Interviewer: The target is the bacterial flagellar protein FliJ.

Target sequence: MPFAYRLEKVLKYRIQQRDDQINVVTAAMNEVARIQAEIDKKVNEVRIVQRNKRTAPHVMLESYDKYLQHLYELIQQLEEEKQKAIEILEQEKEKLKEMEKAVKVLEKHKEKARERYLEEEKRLEMKRLDEVASQKYFAKMQVKKEEELTELTEEERRLLNDGQ

Starting binder: GSIDFDIDVDGMSQRDLAVFLVEQLLDSPDPGEALEEIKEILSHADYPDSDLSEIIEELKEIVEEMEEVDQ

Structure prediction before any mutation:
């Protein structure tokens, strides 16, 4: 009989859960990256506005300052959003670690079960070979016994003929 | 911390029982303690002793692997 792991369904379910959680972690990583890209855009815009302010007409300076303050507030809001996204990412990573442990446990258990199966198959094959050897031994001894009986009968026949 | 055994374990096949108990261990924060609770519950279950012994030995192996992985 081929090896059949009793808990294969549990193992496959746990593998699927781990693989689904990998996708969740990847999505959380992408969200952090998305927010960082927005921060980088706003930081670059600050640099551009600061440069343009250096040559701006005096009447426009208050407008530049108000826009820069707005950008700084947006960057602060985005940094706060990024921190929340990082916390979510770390939570999902911890979940993934636990799912990976469960898969590893079942994989080790399956390998031990497979080893026991192979040892039992080996034991049964050795038993079969020993039984075959025993059958050959008894068959060989039976032939030898019949040959000895036949030879003795011929020897007995010879003795009777020699006696005159 | 307790294992949720509100489900009627006496109505389950041996395979379904083993699967259910393995799931409880894998999700447990203290698998050694969970195993001892399972042994106590199974001591009152209406199953042949040989079937229970086979399940308990399998659960012990799972707990051992869980403790090794945590190392």

Designer: Every structure and binding outcome here is computed, and none is measured.

Interviewer: Is the binder likely to gain or lose affinity with D27N, E61M and D70L?

Designer: It is predicted to lose a great deal. The original acids pair with target R14, R116 and K101. Neutralizing all three may explain why no reliable pose emerges.

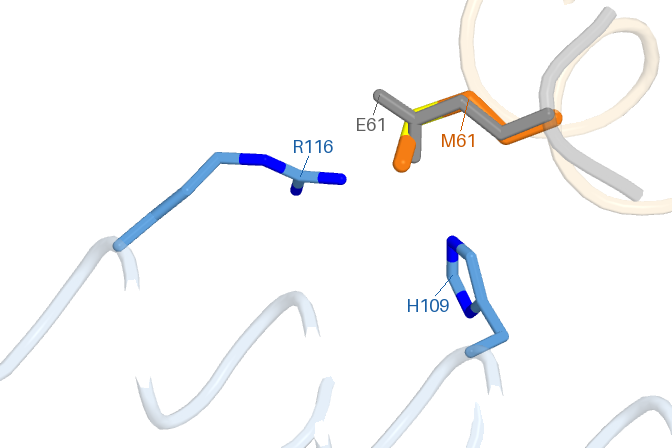
E61M near target H109 and R116, with old side chains gray, new ones orange and target residues blue. The close-ups each come from a single predicted structure, whose polar contacts are dashed; the text goes by what most predictions agree on, which may be fewer bonds.

Interviewer: What is the expected outcome of A18V, V22L and E23Q?

Designer: Diminished binding is expected. L22 reaches target V10 as well as L7, but Q23 reduces a salt bridge with target R14 to a hydrogen bond, and V18 makes no lasting contact.

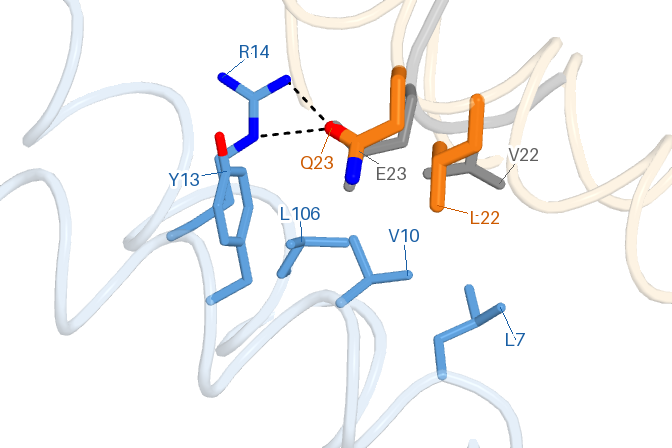
E23Q and V22L near target L7, V10 and R14.

Interviewer: With L26M, D27E and M66I, is binding tightened or loosened?

Designer: Loosened, the model suggests. E27 still pairs with target R14 and I66 still meets target V105, but R14 loses its packing against binder position 26 and its salt bridge to binder E23.

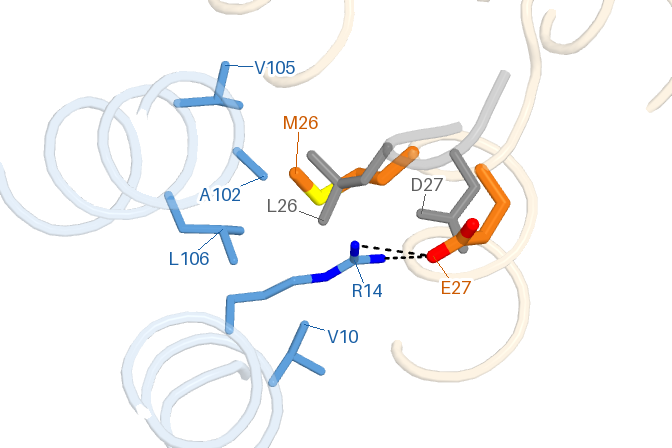
L26M and D27E near target R14, A102, V105 and L106.

Interviewer: Are E23H, E54S and E58D likely to make it stickier?

Designer: Yes, it is predicted to be stickier, and this becomes the current lead. On the first helix, H23 trades a salt bridge for hydrogen bonds to target R14, and its ring lies against target V10 and Y13. On the third, S54 hydrogen-bonds to target R6 in place of a salt bridge, while D58 keeps its own bridge to R6. The added packing may help, though no swap is isolated.

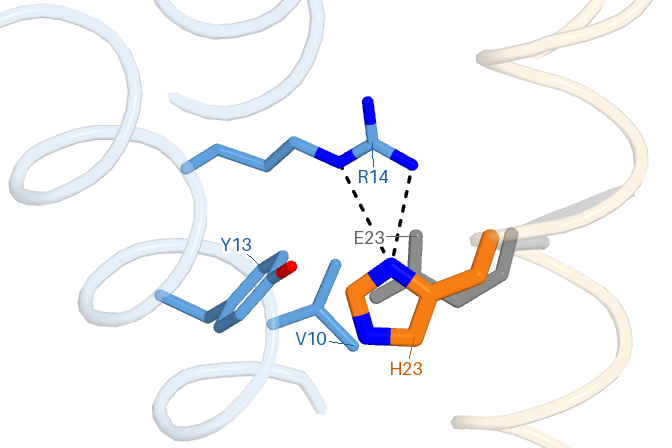
E23H near target V10, Y13 and R14.

Interviewer: Do Q14I, E65Q and E68Q gain or lose affinity?

Designer: They are predicted to lose heavily, leaving no dependable pose. Binder Q14 and E68 have little contact to lose. E65 gives up the charge that pairs with target K112, though that may not be the cause.

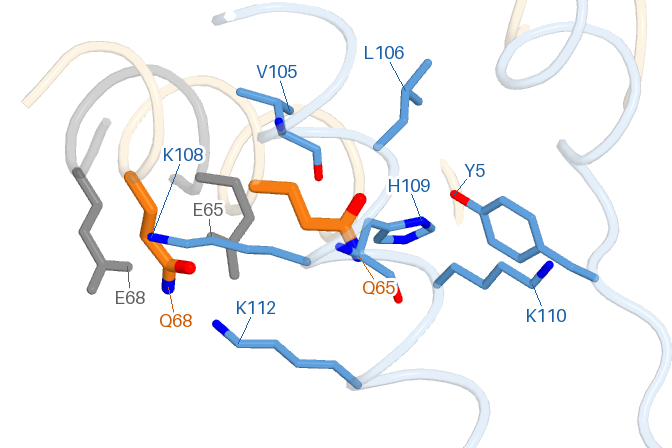
E65Q and E68Q, overlaid on the lead's pose, near target V105, K108 and K112.

Interviewer: What do you expect from E61L, E65Q and E68M?

Designer: Much weaker predicted binding, with a shifted pose. L61 and Q65 still pack against the target, but the salt bridges to its R116 and K112 vanish. M68 stays out of contact.

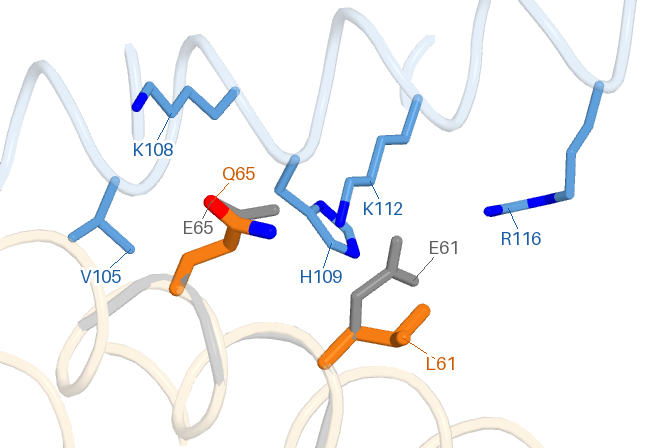
E65Q and E61L near target H109, K112 and R116.

Interviewer: Do L26K, E61I and I62L tighten or loosen binding?

Designer: They loosen it sharply in the prediction, which finds no convincing pose. L26 nestles against target A102, V105, L106 and R14, where a lysine's charge is probably unwelcome. Binder position 61 also loses its acid.

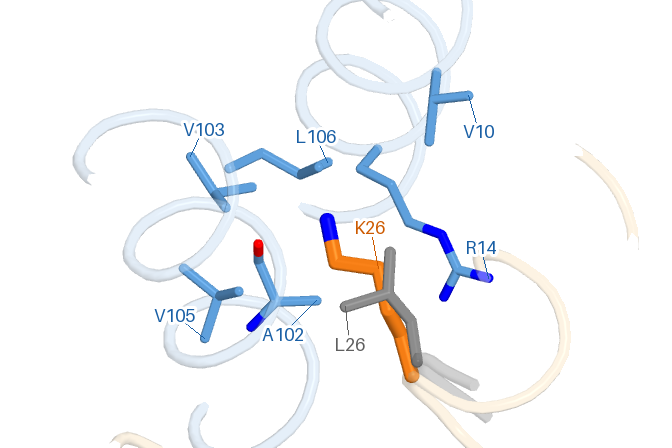
L26K, overlaid on the lead's pose, near target R14, A102, V105 and L106.

Interviewer: Is it stickier with Q14N, D27P and D70S?

Designer: No, it is modelled as far less sticky, with no trustworthy pose. The acids facing target R14 and K101 are gone, and proline may distort the binder's first helix.

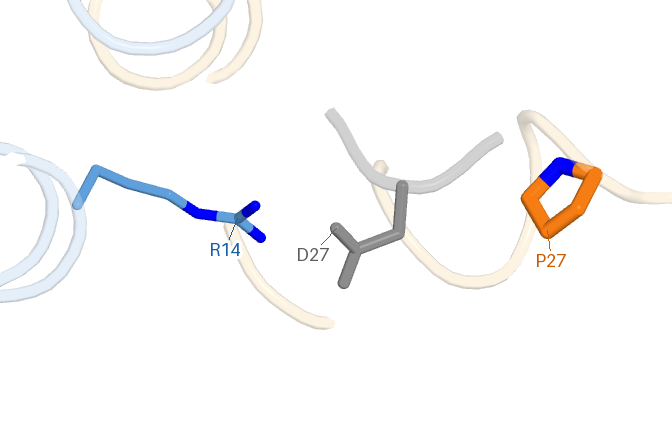
D27P, overlaid on the lead's pose, near target R14.

Interviewer: Does affinity rise or fall with H23N, L26V and I55L?

Designer: It is expected to fall. N23 still hydrogen-bonds to target R14 but leaves V10 and Y13, and the shorter V26 no longer reaches target V105 or L106. L55, like I55, only grazes target R6. Lost packing is a plausible cause.

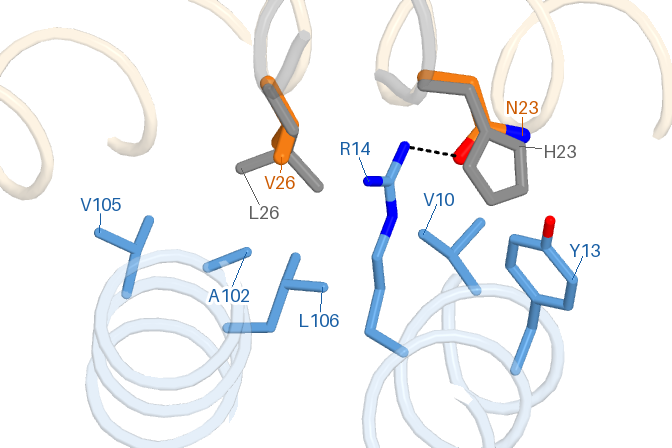
L26V and H23N near target V10, Y13, R14, V105 and L106.

Interviewer: What is the outlook for R15M, A18L and V69Y?

Designer: Binding is predicted to improve, so this is now the current lead. M15 and L18 turn glancing contacts into packing on target R6 and L7 respectively, and M15 removes a positive charge near that arginine. Y69 leaves target V105 but stays against K101 and K104. The swaps share the credit.

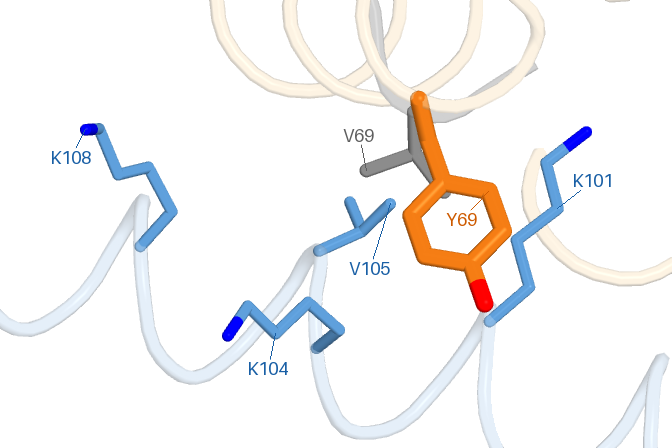
V69Y near target K101, K104 and V105.

Interviewer: Is binding tighter or looser with G1S, V22A and E40D?

Designer: Neither, by the model's account, so the current lead stays. Binder positions 1 and 40 are off the interface, and the smaller A22 still touches target L7.

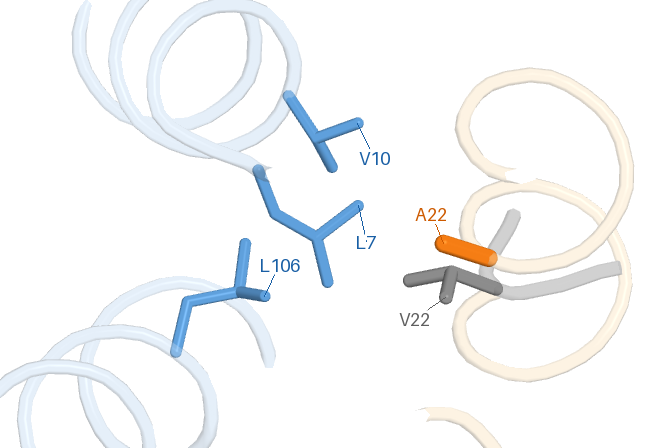
V22A near target L7, V10 and L106.

Interviewer: Would V19E, E57F and V63K make it stickier?

Designer: Yes, stickier in the prediction, giving a new current lead. F57 adds a contact with target R116, and aromatic rings often sit well against arginine. E19 keeps valine's packing on target V10, binder L18 picks up target R6, and K63 makes no steady contact. Which change matters most is unresolved.

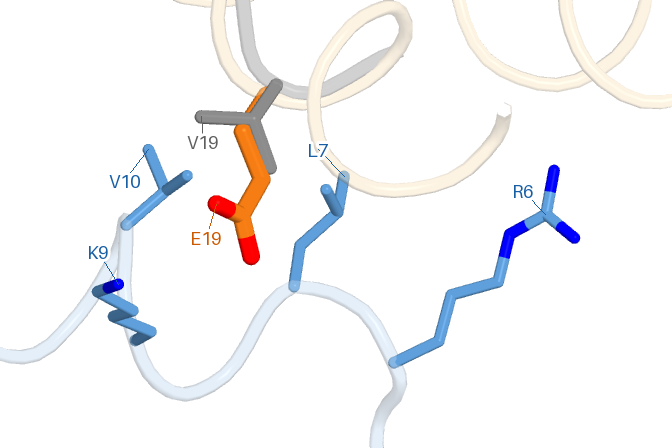
V19E near target R6, L7, K9 and V10.

Interviewer: Do S2D, V9P and Y47I gain or lose affinity?

Designer: Predicted affinity holds about level, and they aren't kept. All three sit in binder loops, with no steady target contact before or after.

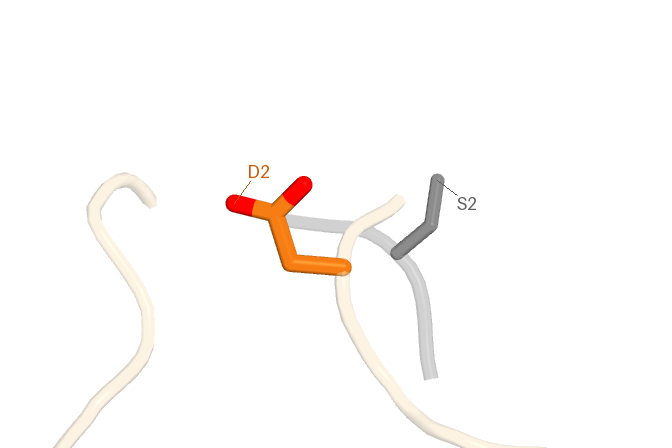
S2D, with no target residue close enough to draw.

Interviewer: What outcome is expected for D58N, I62Q and Y69V?

Designer: The prediction is greatly diminished binding, with no reliable pose. N58 cannot form aspartate's salt bridge to target R6, and Q62 puts a polar group where isoleucine packs on target H109. Valine at 69 is a weaker suspect, since earlier leads carry it.

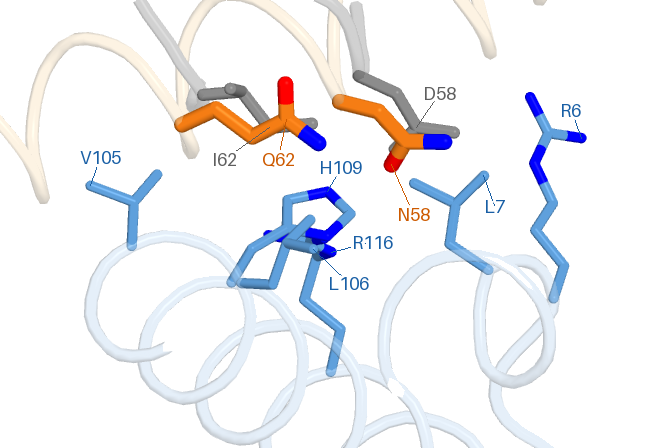
D58N and I62Q, overlaid on the lead's pose, near target R6 and H109.

Interviewer: Do E19D, D27L and M66R tighten or loosen things?

Designer: Binding is predicted to loosen greatly. L27 loses the salt bridge to target R14, and R66 brings positive charge beside target K101. D19 still touches target V10, but binder H23 slips off V10 and Y13.

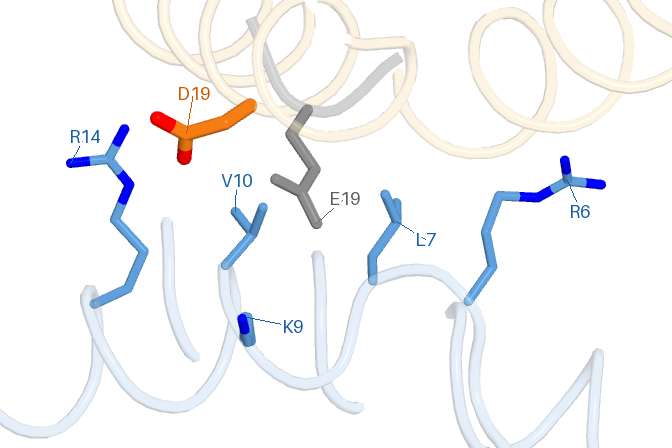
E19D near target V10 and R14.

Interviewer: Is it stickier with L18N, E19K and D58E?

Designer: No, it is expected to be far less sticky. The pose changes, and the three positions lose their hold on target R6, L7, V10 and H109. Earlier designs tolerate E58, so I suspect the polar N18 beside target L7, or the positive K19 near target R6 and K9.

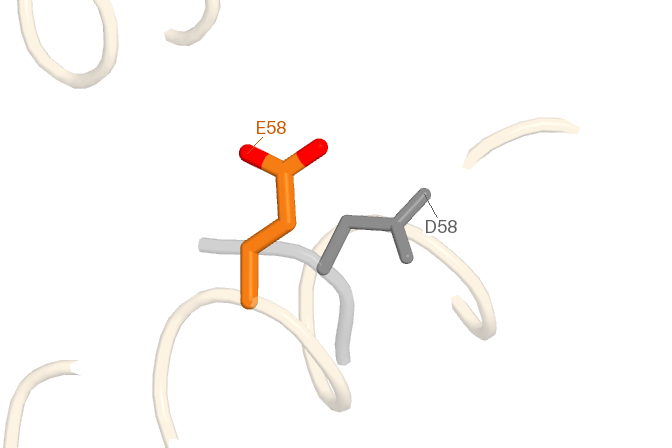
D58E, with the old binder overlaid on the new pose and no target residue close enough to draw.

Interviewer: Is affinity gained or lost with Q14V, E65T and Y69E?

Designer: Neither, as modelled, so the current lead stands. V14 makes no steady contact. T65 keeps its packing and replaces the salt bridge to target K112 with a hydrogen bond, while E69 forms bridges to target K104 and K108, perhaps compensating. So an acid at 65 isn't always needed.

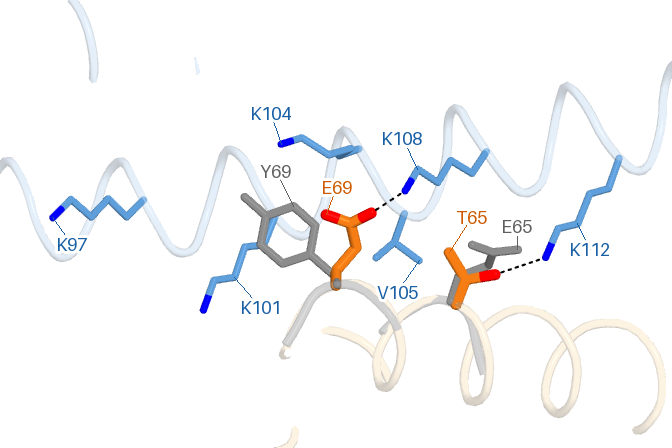
E65T and Y69E near target K104, V105, K108 and K112.

Interviewer: Which design comes out best?

Designer: The current lead, predicted to bind far better than the start, with a confidently modelled interface. It carries R15M, A18L, V19E, E23H, E54S, E57F, E58D, V63K and V69Y.

Final binder: GSIDFDIDVDGMSQMDLLEFLVHQLLDSPDPGEALEEIKEILSHADYPDSDLSSIIFDLKEIKEEMEEYDQ

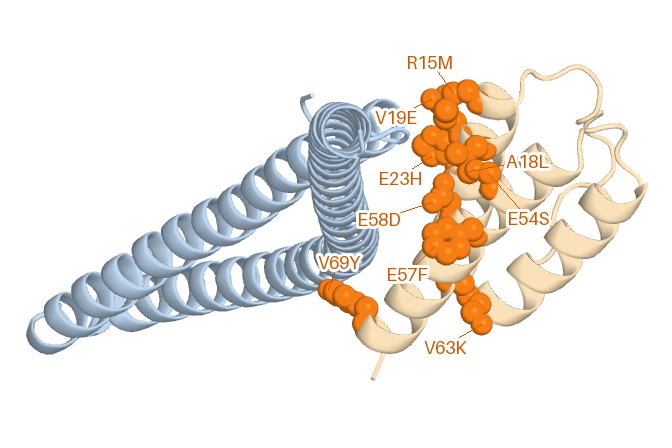
The final complex, with the target pale blue, the binder pale orange and changed side chains as orange spheres.

Interviewer: What does this target want from a binder?

Designer: The predictions favor nonpolar packing flanked by acids that meet the target's arginines and lysines, although grouped swaps leave individual roles uncertain.

On the binder's first helix, they favor M15 and L18 against target R6 and L7, and a histidine at 23 that both packs on V10 and Y13 and hydrogen-bonds to R14. Leucine suits 26, against target A102, V105 and L106, with aspartate at 27 for R14.

On the third helix, they favor S54 and D58 for target R6, F57 and E61 for R116, I62 against H109, and M66 and D70 near K101. Binder positions 22, 65 and 69 look more flexible, and the loop swaps change little.

The things to avoid are stripping acids from binder positions 27, 58, 61 and 70, shrinking the side chains at 23 and 26, and placing positive charge at 19, 26 or 66. Every variant with such a change is predicted to bind less well.